# Fitting a minibinder to a gamma carbonic anhydrase family protein

This site on a gamma carbonic anhydrase family protein mixes nonpolar patches with acidic loops and clusters of arginine and lysine. A binder has to cover the greasy surfaces while accommodating the charges right beside them. The candidate here is a helical minibinder of 94 residues.

Target sequence: MAVPIPALSAEYDGISPSLAGGSVAAGEGAAVLGRATLGAGARLGPFSVIRADGHYVEIGEGFHLGEHGTVHIEHEIYPTHIGHRVTAGAFAVIHACDVGDDCVIERGAVILDGAKIGSGAVITAGSVVFPRKVLEGGWIYAGVPARPVAPVSAAERDSHRDRVRAERPTGHATRRSATTLDGFVAPTARVTGDVVTGDGVGIWYGCILDAGAHRIEIGAGTNIQDNSILSCGTGDIVIGPEVTVGHNVTMSECRIEAKSLIGIGSILAPGTVVESDVLLAAGAHTEPGQRITAEQVWAGRPARPIAEMDERKRRILSATPPTYRAYAASFQSVTHRPLAG

Starting binder sequence: PSERVERLLERFNAGNDEAIDELADLYDEDPDELLEFLEELVRQNPSPETQRILKLYEEMRAEGKDPEATVMKGLFIIVASDEKDQREASNLIT

Computed backbone of the complex, before any changes:
């Protein structure tokens, strides 16, 4: 029987999370890191992550964050603001944006940098809100990109809220690898089986790496961001050097070549090959066996090419792996403490 | 501001993301002229975002750090004015 992983907190740059009343209701393996302020009555699901390292996170009262939900910032550029009584479902990602009071963000929805979500909006499961979008409150939004579908009454919104809050955690037995891995492995990450990493690799909070009967290889300098799931099916996962795998990415057997970025919330189907220097957009879904051609930008469900990579985009993206290595060095240097429940 | 900075500001304010490429070139050629661009951008469009980018540029340079990737990412996100550009900006977010 696996030993539960405690919910944890840690400081970043000398600043620890601020919890109203000094405690928070948190499930197994939840993590609250750095410059985060949480109002009273928050409930954090198992392996949820609030990581306020490169900027601050401010959250009002009554926040609900489901299992493997992720809240993060944009390094130095955007904080995250979440209002009162917001409900985010399992695997949702709230990234560097402004979410008004009483919003419901359903399972696997992704909200990106600079977006502003008006009070009482419902963002449906799996939808992606593009950067800088301003969404009026009181509507239901769906799709990639999220678009208004219908106005929503407070009673209907509350029905959506209640369904999300009633989601039960999946319950995952935790086994830890006996092997020593190079680089940073967050205390709430779960790594099992034959996993090999190069120098400077980061495996972030809530990640699941399960090699099964196969092997996961991760090249030097690669970051596997919070709550990504790498689970071998019928073959290996092989990731090259200096790759960024965004928050809440799901993959099975596949290959990802050097310097590529896999966007937040993407799903890589079995047999996917992502060639070098690819940008795969947030929320993209690949088809089984799909080859994603080098030096291109791909998006959609199913993923299709939408642009060529250029030198300026490559330069911008090249900063992410070093930024994550600096974050990792900070978290490796501090004590993780149990969240007071 | 120089004629080059004025032209870049006009294109940037119009939502032309090709201005980002020229701004990166400007940084490579003359970091003080990029500073001039950022100062004028803030003067014309004082927002939390523009002010933060200017401050970050100044701080990173003072610390001897290379600000290019971080500042250009911020500018690229800010300039994205239509859905195509917003979709491409989403690829830079991690």
């Amino acid at each position: 029987m696996a030993v539960p992983i405690p919910a944890l907190s840690a400081e970043y740059d000398g600043i620890s999370p601020s919890l109203a009343g000094g405690s928070v209701a948190a499930g197994e393996g939840a993590a609250v890191l750095g410059r985060a302020t949480l109002g009273a009555g928050a409930r954090l699901g198992p392996f949820s992550v609030i990581r306020a390292d490169g900027h601050y996170v401010e959250i009002g009262e009554g926040f609900h964050l489901g299992e493997h939900g992720t809240v993060h910032i944009e390094h130095e550029i955007y904080p995250t603001h979440i209002g009162h009584r917001v409900t985010a479902g399992a695997f949702a990602v709230i990234h560097a944006c402004d979410v008004g009071d009483d919003c419901v963000i359903e399972r696997g929805a992704v909200i990106l940098d600079g977006a502003k979500i008006g009070s009482g909006a419902v963002i449906t499961a799996g939808s992606v809100v593009f950067p800088r979008k301003v969404l009026e409150g009181g509507w239901i939004y769906a799709g990639v990109p999220a678009r208004p579908v219908a106005p929503v009454s407070a009673a209907e919104r509350d029905s959506h809220r209640d369904r999300v809050r009633a989601e039960r955690p999946t319950g995952h037995a935790t086994r830890r690898s006996a092997t020593t891995l190079d680089g940073f492995v967050a205390p709430t990450a779960r790594v099992t089986g034959d996993v090999v990493t190069g120098d400077g690799v980061g495996i972030w909070y809530g990640c699941i790496l399960d090699a099964g009967a196969h092997r996961i290889e991760i090249g030097a300098g690669t970051n596997i961001q919070d709550n990504s799931i790498l689970s071998c099916g019928t073959g290996d996962i092989v990731i090259g050097p200096e790759v960024t795998v965004g928050h809440n990415v799901t993959m099975s057997e596949c290959r990802i070549e050097a310097k590529s970025l896999i966007g937040i919330g993407s799903i890589l189907a079995p047999g996917t090959v992502v060639e070098s220097d690819v940008l795969l957009a947030a929320g993209a879904h690949t088809e089984p066996g799909q080859r994603i051609t080098a030096e291109q930008v791909w998006a959609g469900r199913p993923a299709r090419p939408i642009a060529e990579m250029d030198e300026r985009k490559r330069r911008i993206l090249s900063a992410t792996p070093p930024t994550y290595r600096a974050y990792a060095a900070s978290f490796q240097s501090v004590t993780h403490r149990p969240l007071a429940g | 501001p120089s004629e080059r900075v004025e032209r870049l500001l006009e294109r940037f304010n119009a939502g032309n993301d090709e201005a980002i490429d020229e701004l990166a070139d400007l940084y490579d050629e003359d970091p003080d002229e990029l500073l001039e661009f950022l100062e004028e951008l803030v003067r014309q469009n004082p927002s939390p975002e523009t002010q933060r980018i200017l401050k970050l540029y100044e701080e990173m340079r003072a610390e001897g750090k290379d600000p290019e990737a971080t500042v250009m990412k911020g500018l690229f996100i800010i300039v994205a004015s239509d859905e195509k550009d917003q979709r491409e900006a989403s690829n830079l977010i991690t």

All structures are computed, and each outcome comes from comparing predicted interfaces, with nothing measured. Every variant is built on, and judged against, the best design so far, called the parent.

## 1. A24M + R87M

The pair A24M + R87M gives a large predicted gain. In binder helix 2, Ala24 has no steady contact, whereas Met24 reaches target Arg312, Arg315 and Ile316. In helix 6, Met87 keeps the arginine's contacts with target Phe130 and Ile306 and adds Ala299. Binder Asp17 also gains a salt bridge to target Arg312, while binder Ala89 leaves target Pro131.

Flexible, nonpolar methionine plausibly suits both hydrophobic side chains and arginine stems, though the credit cannot be divided here. Both substitutions are carried forward.

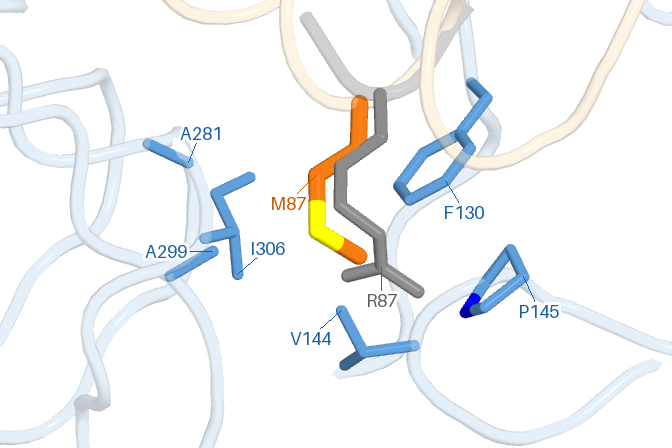
R87M near target Phe130, Ala299 and Ile306, with the old side chain gray, the new one orange and target residues blue. In every panel, a dashed line is a polar contact in that particular model; the text follows the consensus of the predictions, so the two can differ.

## 2. L56R

With L56R, predicted affinity falls. Leu56, in binder helix 4, rests against target Glu76. Arginine keeps that contact and adds a salt bridge, and further contacts appear along the helix. These additions do not explain the loss, although an ion pair need not repay the cost of stripping water from its charges. The parent keeps leucine.

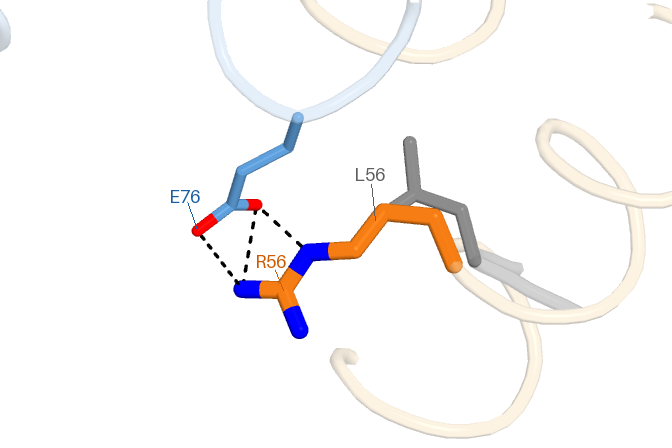
L56R beside target Glu76.

## 3. E49W

E49W is inferior to the parent by the score. Glu49, in binder helix 4, lies against target Tyr78 and forms a salt bridge with target Arg132. Tryptophan retains the tyrosine contact but cannot pair with the charge. A new backbone hydrogen bond from binder Ala80 to Arg132 apparently fails to compensate, and Glu49 stays.

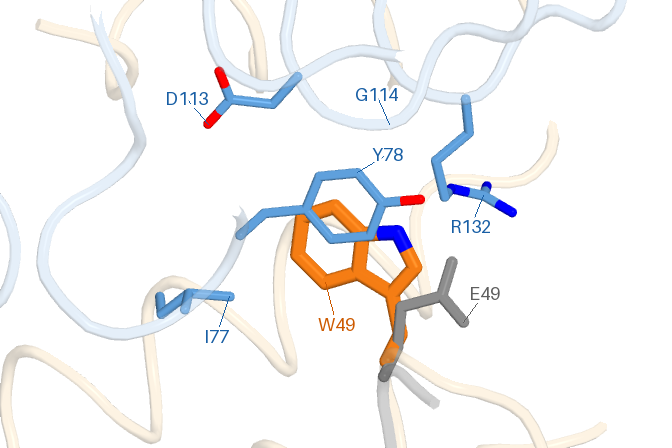
E49W with target Ile77, Tyr78 and Arg132.

## 4. A69F

A69F is predicted to be damaging. Ala69, in binder helix 5, touches target Ile316, while phenylalanine sits against target Arg315 and Ala319 instead. Binder Ser90 gains a hydrogen bond, but binder Met24 loses target Ile316 and binder Ile77 loses target Tyr78. The rigid ring may be shifting the surrounding packing, and it is not retained.

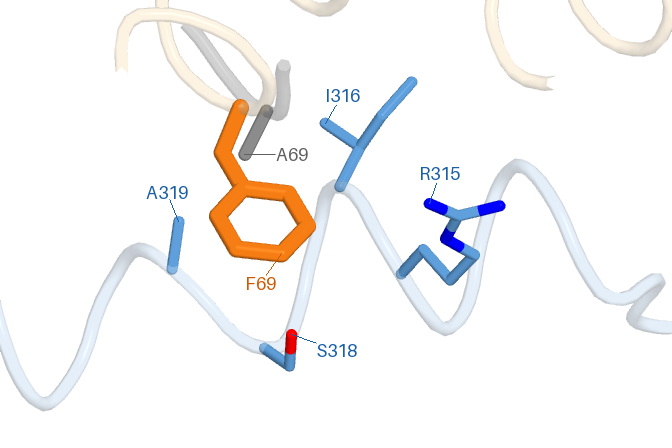
A69F against target Arg315, Ile316 and Ala319.

## 5. M87K

M87K leaves predicted affinity about level. Lysine in binder helix 6 touches the same target residues as methionine: Phe130, Ala299 and Ile306. Its hydrocarbon stem can probably do the same job, so a long, flexible chain may matter more here than neutrality. Met87 remains in the parent.

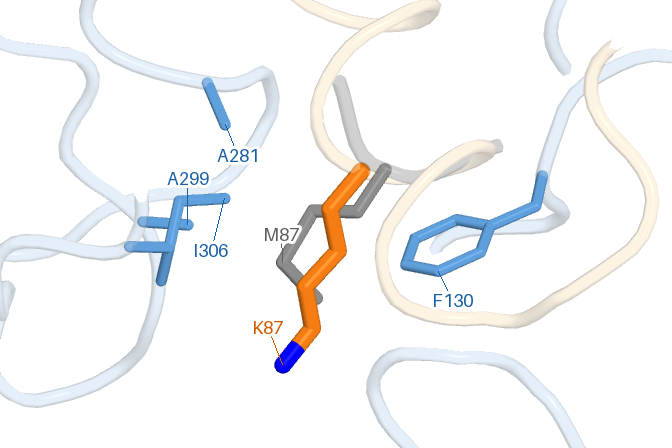
M87K among target Phe130, Ala299 and Ile306.

## 6. A69L + E83K

Together, A69L + E83K are predicted to be tolerated, with no clear change. Binder Leu69 trades target Ile316 for Arg315 and Ala319, as phenylalanine does. In binder helix 6, Glu83 touches target Pro145 and pairs with Arg147, whereas Lys83 finds no steady partner.

Elsewhere, binder Ile78 and Ser81 gain contacts with target Arg132, while losses include the salt bridge from binder Asp28 to target Arg315. These changes may offset each other, so neither substitution can be called neutral alone. The parent is unchanged.

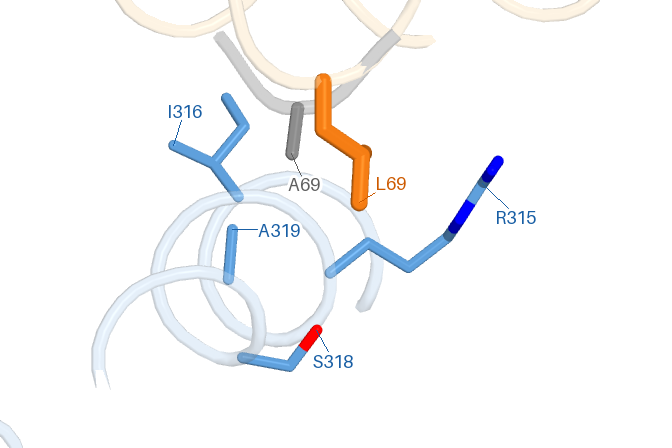
A69L near target Arg315, Ile316 and Ala319.

## 7. K73R + T94E

K73R + T94E produces a predicted loss. In binder helix 5, Arg73 preserves the lysine's salt bridge to target Glu74 and its contact with Ile316, adding hydrogen bonds to the Ile316 backbone and target Thr320.

At the binder's C terminus, Thr94 nestles against target Thr244, Leu261 and Thr320, and its backbone bonds to Gln225, His247 and Tyr324. Glutamate gives up Thr244, Leu261 and His247 and settles beside target Glu74. Despite a backbone hydrogen bond there, repulsion between the acids is a plausible cause, though Arg73 may contribute. Neither is kept.

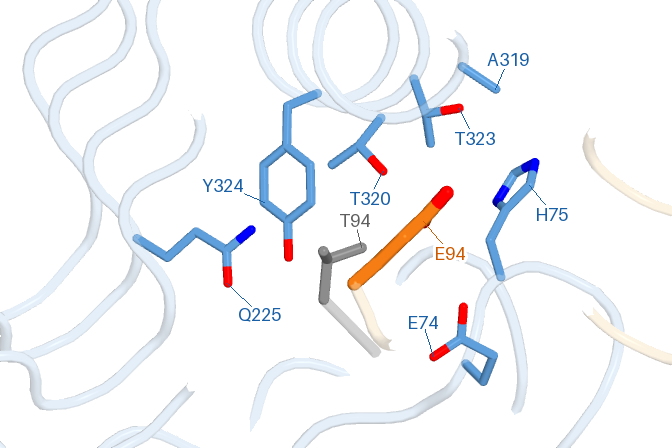
T94E with target Glu74, Gln225, Thr320 and Tyr324.

## 8. F76W + S90F

Predicted affinity falls steeply with F76W + S90F. In binder helix 5, Trp76 keeps the phenylalanine's contacts with target Lys313 and Ile316 and adds Arg312. In helix 6, Phe90 touches target Pro131 just as serine does. However, binder Gln86 loses target Phe130, and binder Asn91 loses its hydrogen bond to the backbone of target Ala281. This suggests crowding around helix 6, without establishing which larger ring is responsible. The parent stands.

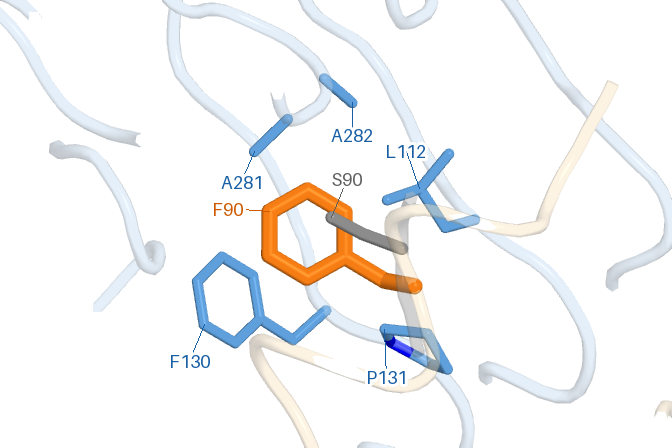
S90F beside target Phe130, Pro131 and Ala281.

## 9. E49N + Q86R

E49N + Q86R is far inferior by the score. Binder Asn49 still touches target Tyr78 but lacks the glutamate's salt bridge to Arg132. In binder helix 6, Arg86 keeps the glutamine's contact with target Phe130, adds Lys133 and brings its positive charge close to Arg132.

Removing an acid and adding a base probably both work against this basic loop, although their shares are unknown. Neither is carried forward.

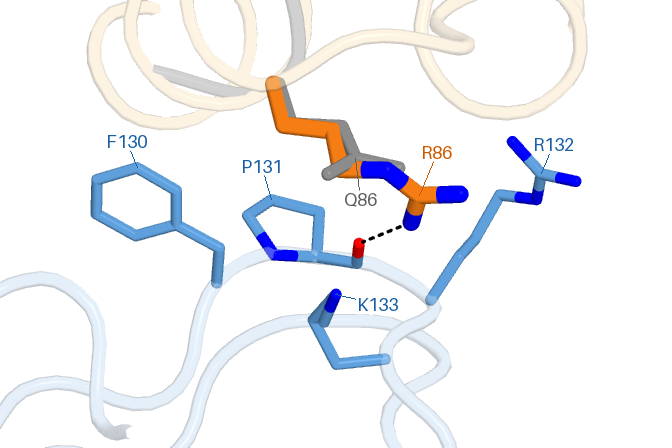
Q86R along target Phe130, Arg132 and Lys133.

## 10. K73R + I77A

A large predicted loss follows K73R + I77A. In helix 5 of the parent, Lys73 contacts target Glu74 and Ile316, and binder Ile77 lies against target Tyr78 and Arg132. The variant cannot be placed reliably on the target, so there are no new contacts to interpret. Losing the isoleucine's bulk may remove an anchor, but neither substitution is tested alone. The parent keeps both residues.

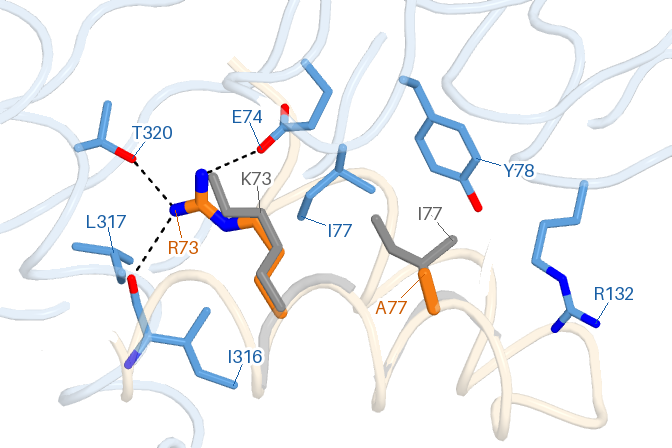
K73R + I77A with target Glu74, Tyr78, Arg132 and Ile316.

## 11. E88I

E88I is predicted to be advantageous. Glu88, in binder helix 6, both touches target Lys313 and forms a salt bridge with it. Isoleucine keeps only the packing, which suggests that covering the lysine's stem is worth more here than pairing with its tip.

Binder helix 2 also readjusts: Asp21 and Asp25 engage target Arg312 in place of Asp17 and Ile20, Asp21 nears the like-charged target Asp310, and Met24 leaves target Ile316. The cause may therefore not be purely local. E88I joins the parent.

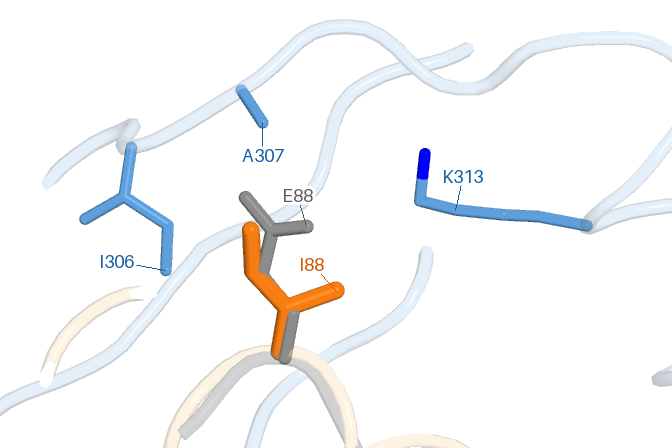
E88I near target Ile306, Ala307 and Lys313.

## 12. N91A

With N91A, predicted affinity rises. Asn91, in binder helix 6, touches target Leu279 and Ala281 and hydrogen bonds to the latter's backbone. Alanine retains only Leu279. Binder Asp17 and Ile20 return to target Arg312 as the Asp21 and Asp25 bonds lapse, and binder Thr94 loses its bond to target Gln225.

The contacts offer no obvious explanation, but a methyl group may fit this nonpolar strand surface more easily than an amide that must shed water. This variant becomes the parent.

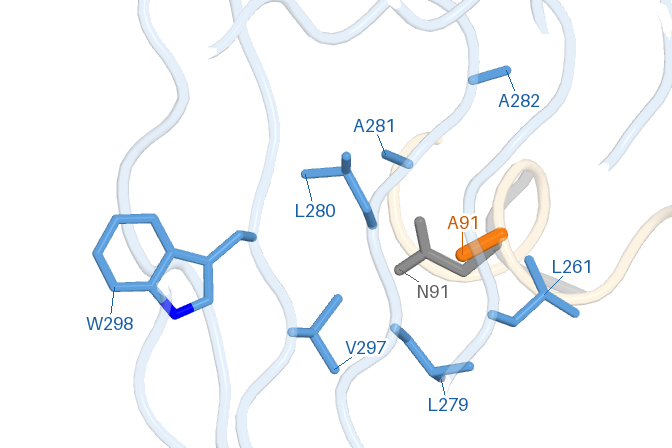
N91A facing target Leu279 and Ala281.

## 13. S90W

S90W is predicted to be severely damaging. In this parent, binder Ser90 touches target Phe130 and hydrogen bonds to the backbone of Ala282. Tryptophan keeps both interactions and spreads over target Leu112, Val144, Ala281 and Ala282.

Meanwhile, binder Phe76 loses target Ile316, binder Glu83 loses target Pro145, and binder Lys84 loses its hydrogen bond to target Ile306. The ring probably wedges the surfaces apart, consistent with the variant containing Phe90. Serine stays.

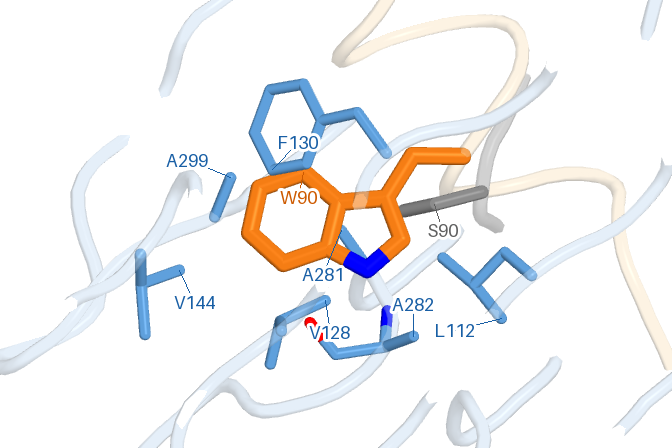
S90W among target Leu112, Phe130, Val144 and Ala282.

## 14. I93S

I93S is about equal to the parent by the score. Ile93, in the binder's tail, fits against target His95, Leu112, Asp113 and Pro131. Serine exchanges that packing for a hydrogen bond to Asp113, while binder Lys73, Lys84 and Ala89 pick up contacts elsewhere. The trade appears to balance, and the parent retains isoleucine.

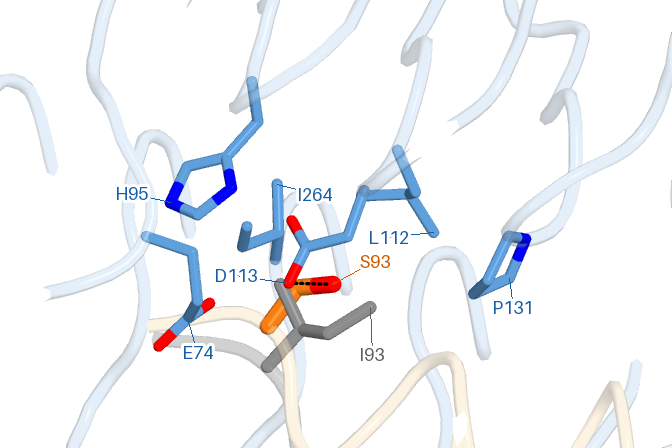
I93S with target His95, Leu112, Asp113 and Pro131.

## 15. R52Y + E68G

R52Y + E68G brings a predicted loss. Arg52, in binder helix 4, pairs with target Glu76 and hydrogen bonds to its backbone, whereas tyrosine lies against target His55, Ile77 and Pro79. In binder helix 5, Gly68 forfeits the glutamate's salt bridge to target Arg315. Either missing ion pair could matter, as could glycine's tendency to destabilize helices. Neither substitution is adopted.

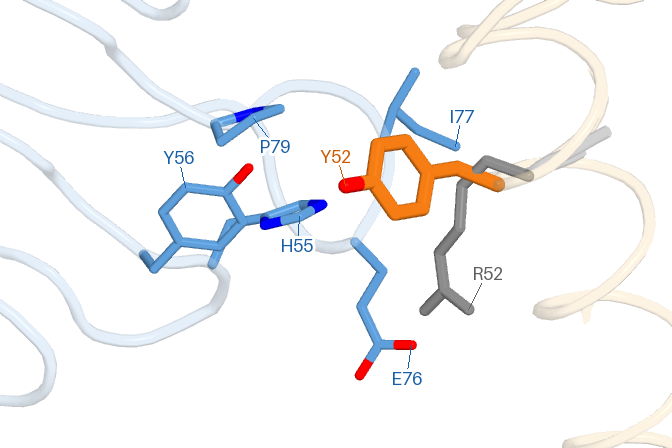
R52Y near target His55, Glu76, Ile77 and Pro79.

## What this target wants from a binder

The best design is variant 12, carrying A24M + R87M + E88I + N91A. It is far superior to the start by the score, and its interface is predicted with confidence.

Final binder sequence: PSERVERLLERFNAGNDEAIDELMDLYDEDPDELLEFLEELVRQNPSPETQRILKLYEEMRAEGKDPEATVMKGLFIIVASDEKDQMIASALIT

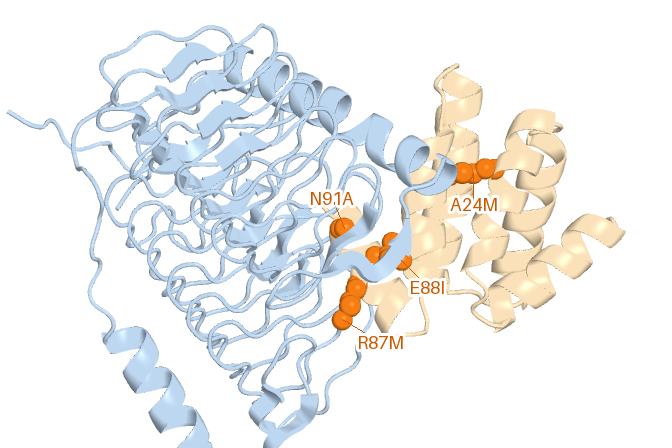
The final complex, with the target pale blue, the binder pale orange and side chains that differ from the start as orange spheres.

The predictions favor nonpolar cover for the target helix spanning Arg312 to Ala319, supplied by binder Met24, Ala69, Met72, Phe76, Ile88 and Leu92. Along binder helix 6, they favor a long, flexible chain at 87 and small residues at 90 and 91. Binder Ile77 and Thr94 hold further contacts in the model, while position 93 accepts either isoleucine or serine.

Around this packing, the preferred design pairs binder Glu49 with target Arg132, binder Arg52 with target Glu76, binder Glu68 with target Arg315, and binder Lys73 with target Glu74. Salt bridges are not always preferred, since aliphatic residues fare better at binder positions 56 and 88.

The predictions argue against aromatic bulk at binder positions 69 and 90 and against losing the acid at 49. Less certainly, because the evidence comes from paired substitutions, they also disfavor shrinking binder Ile77 or placing like charges beside target Glu74 and Arg132.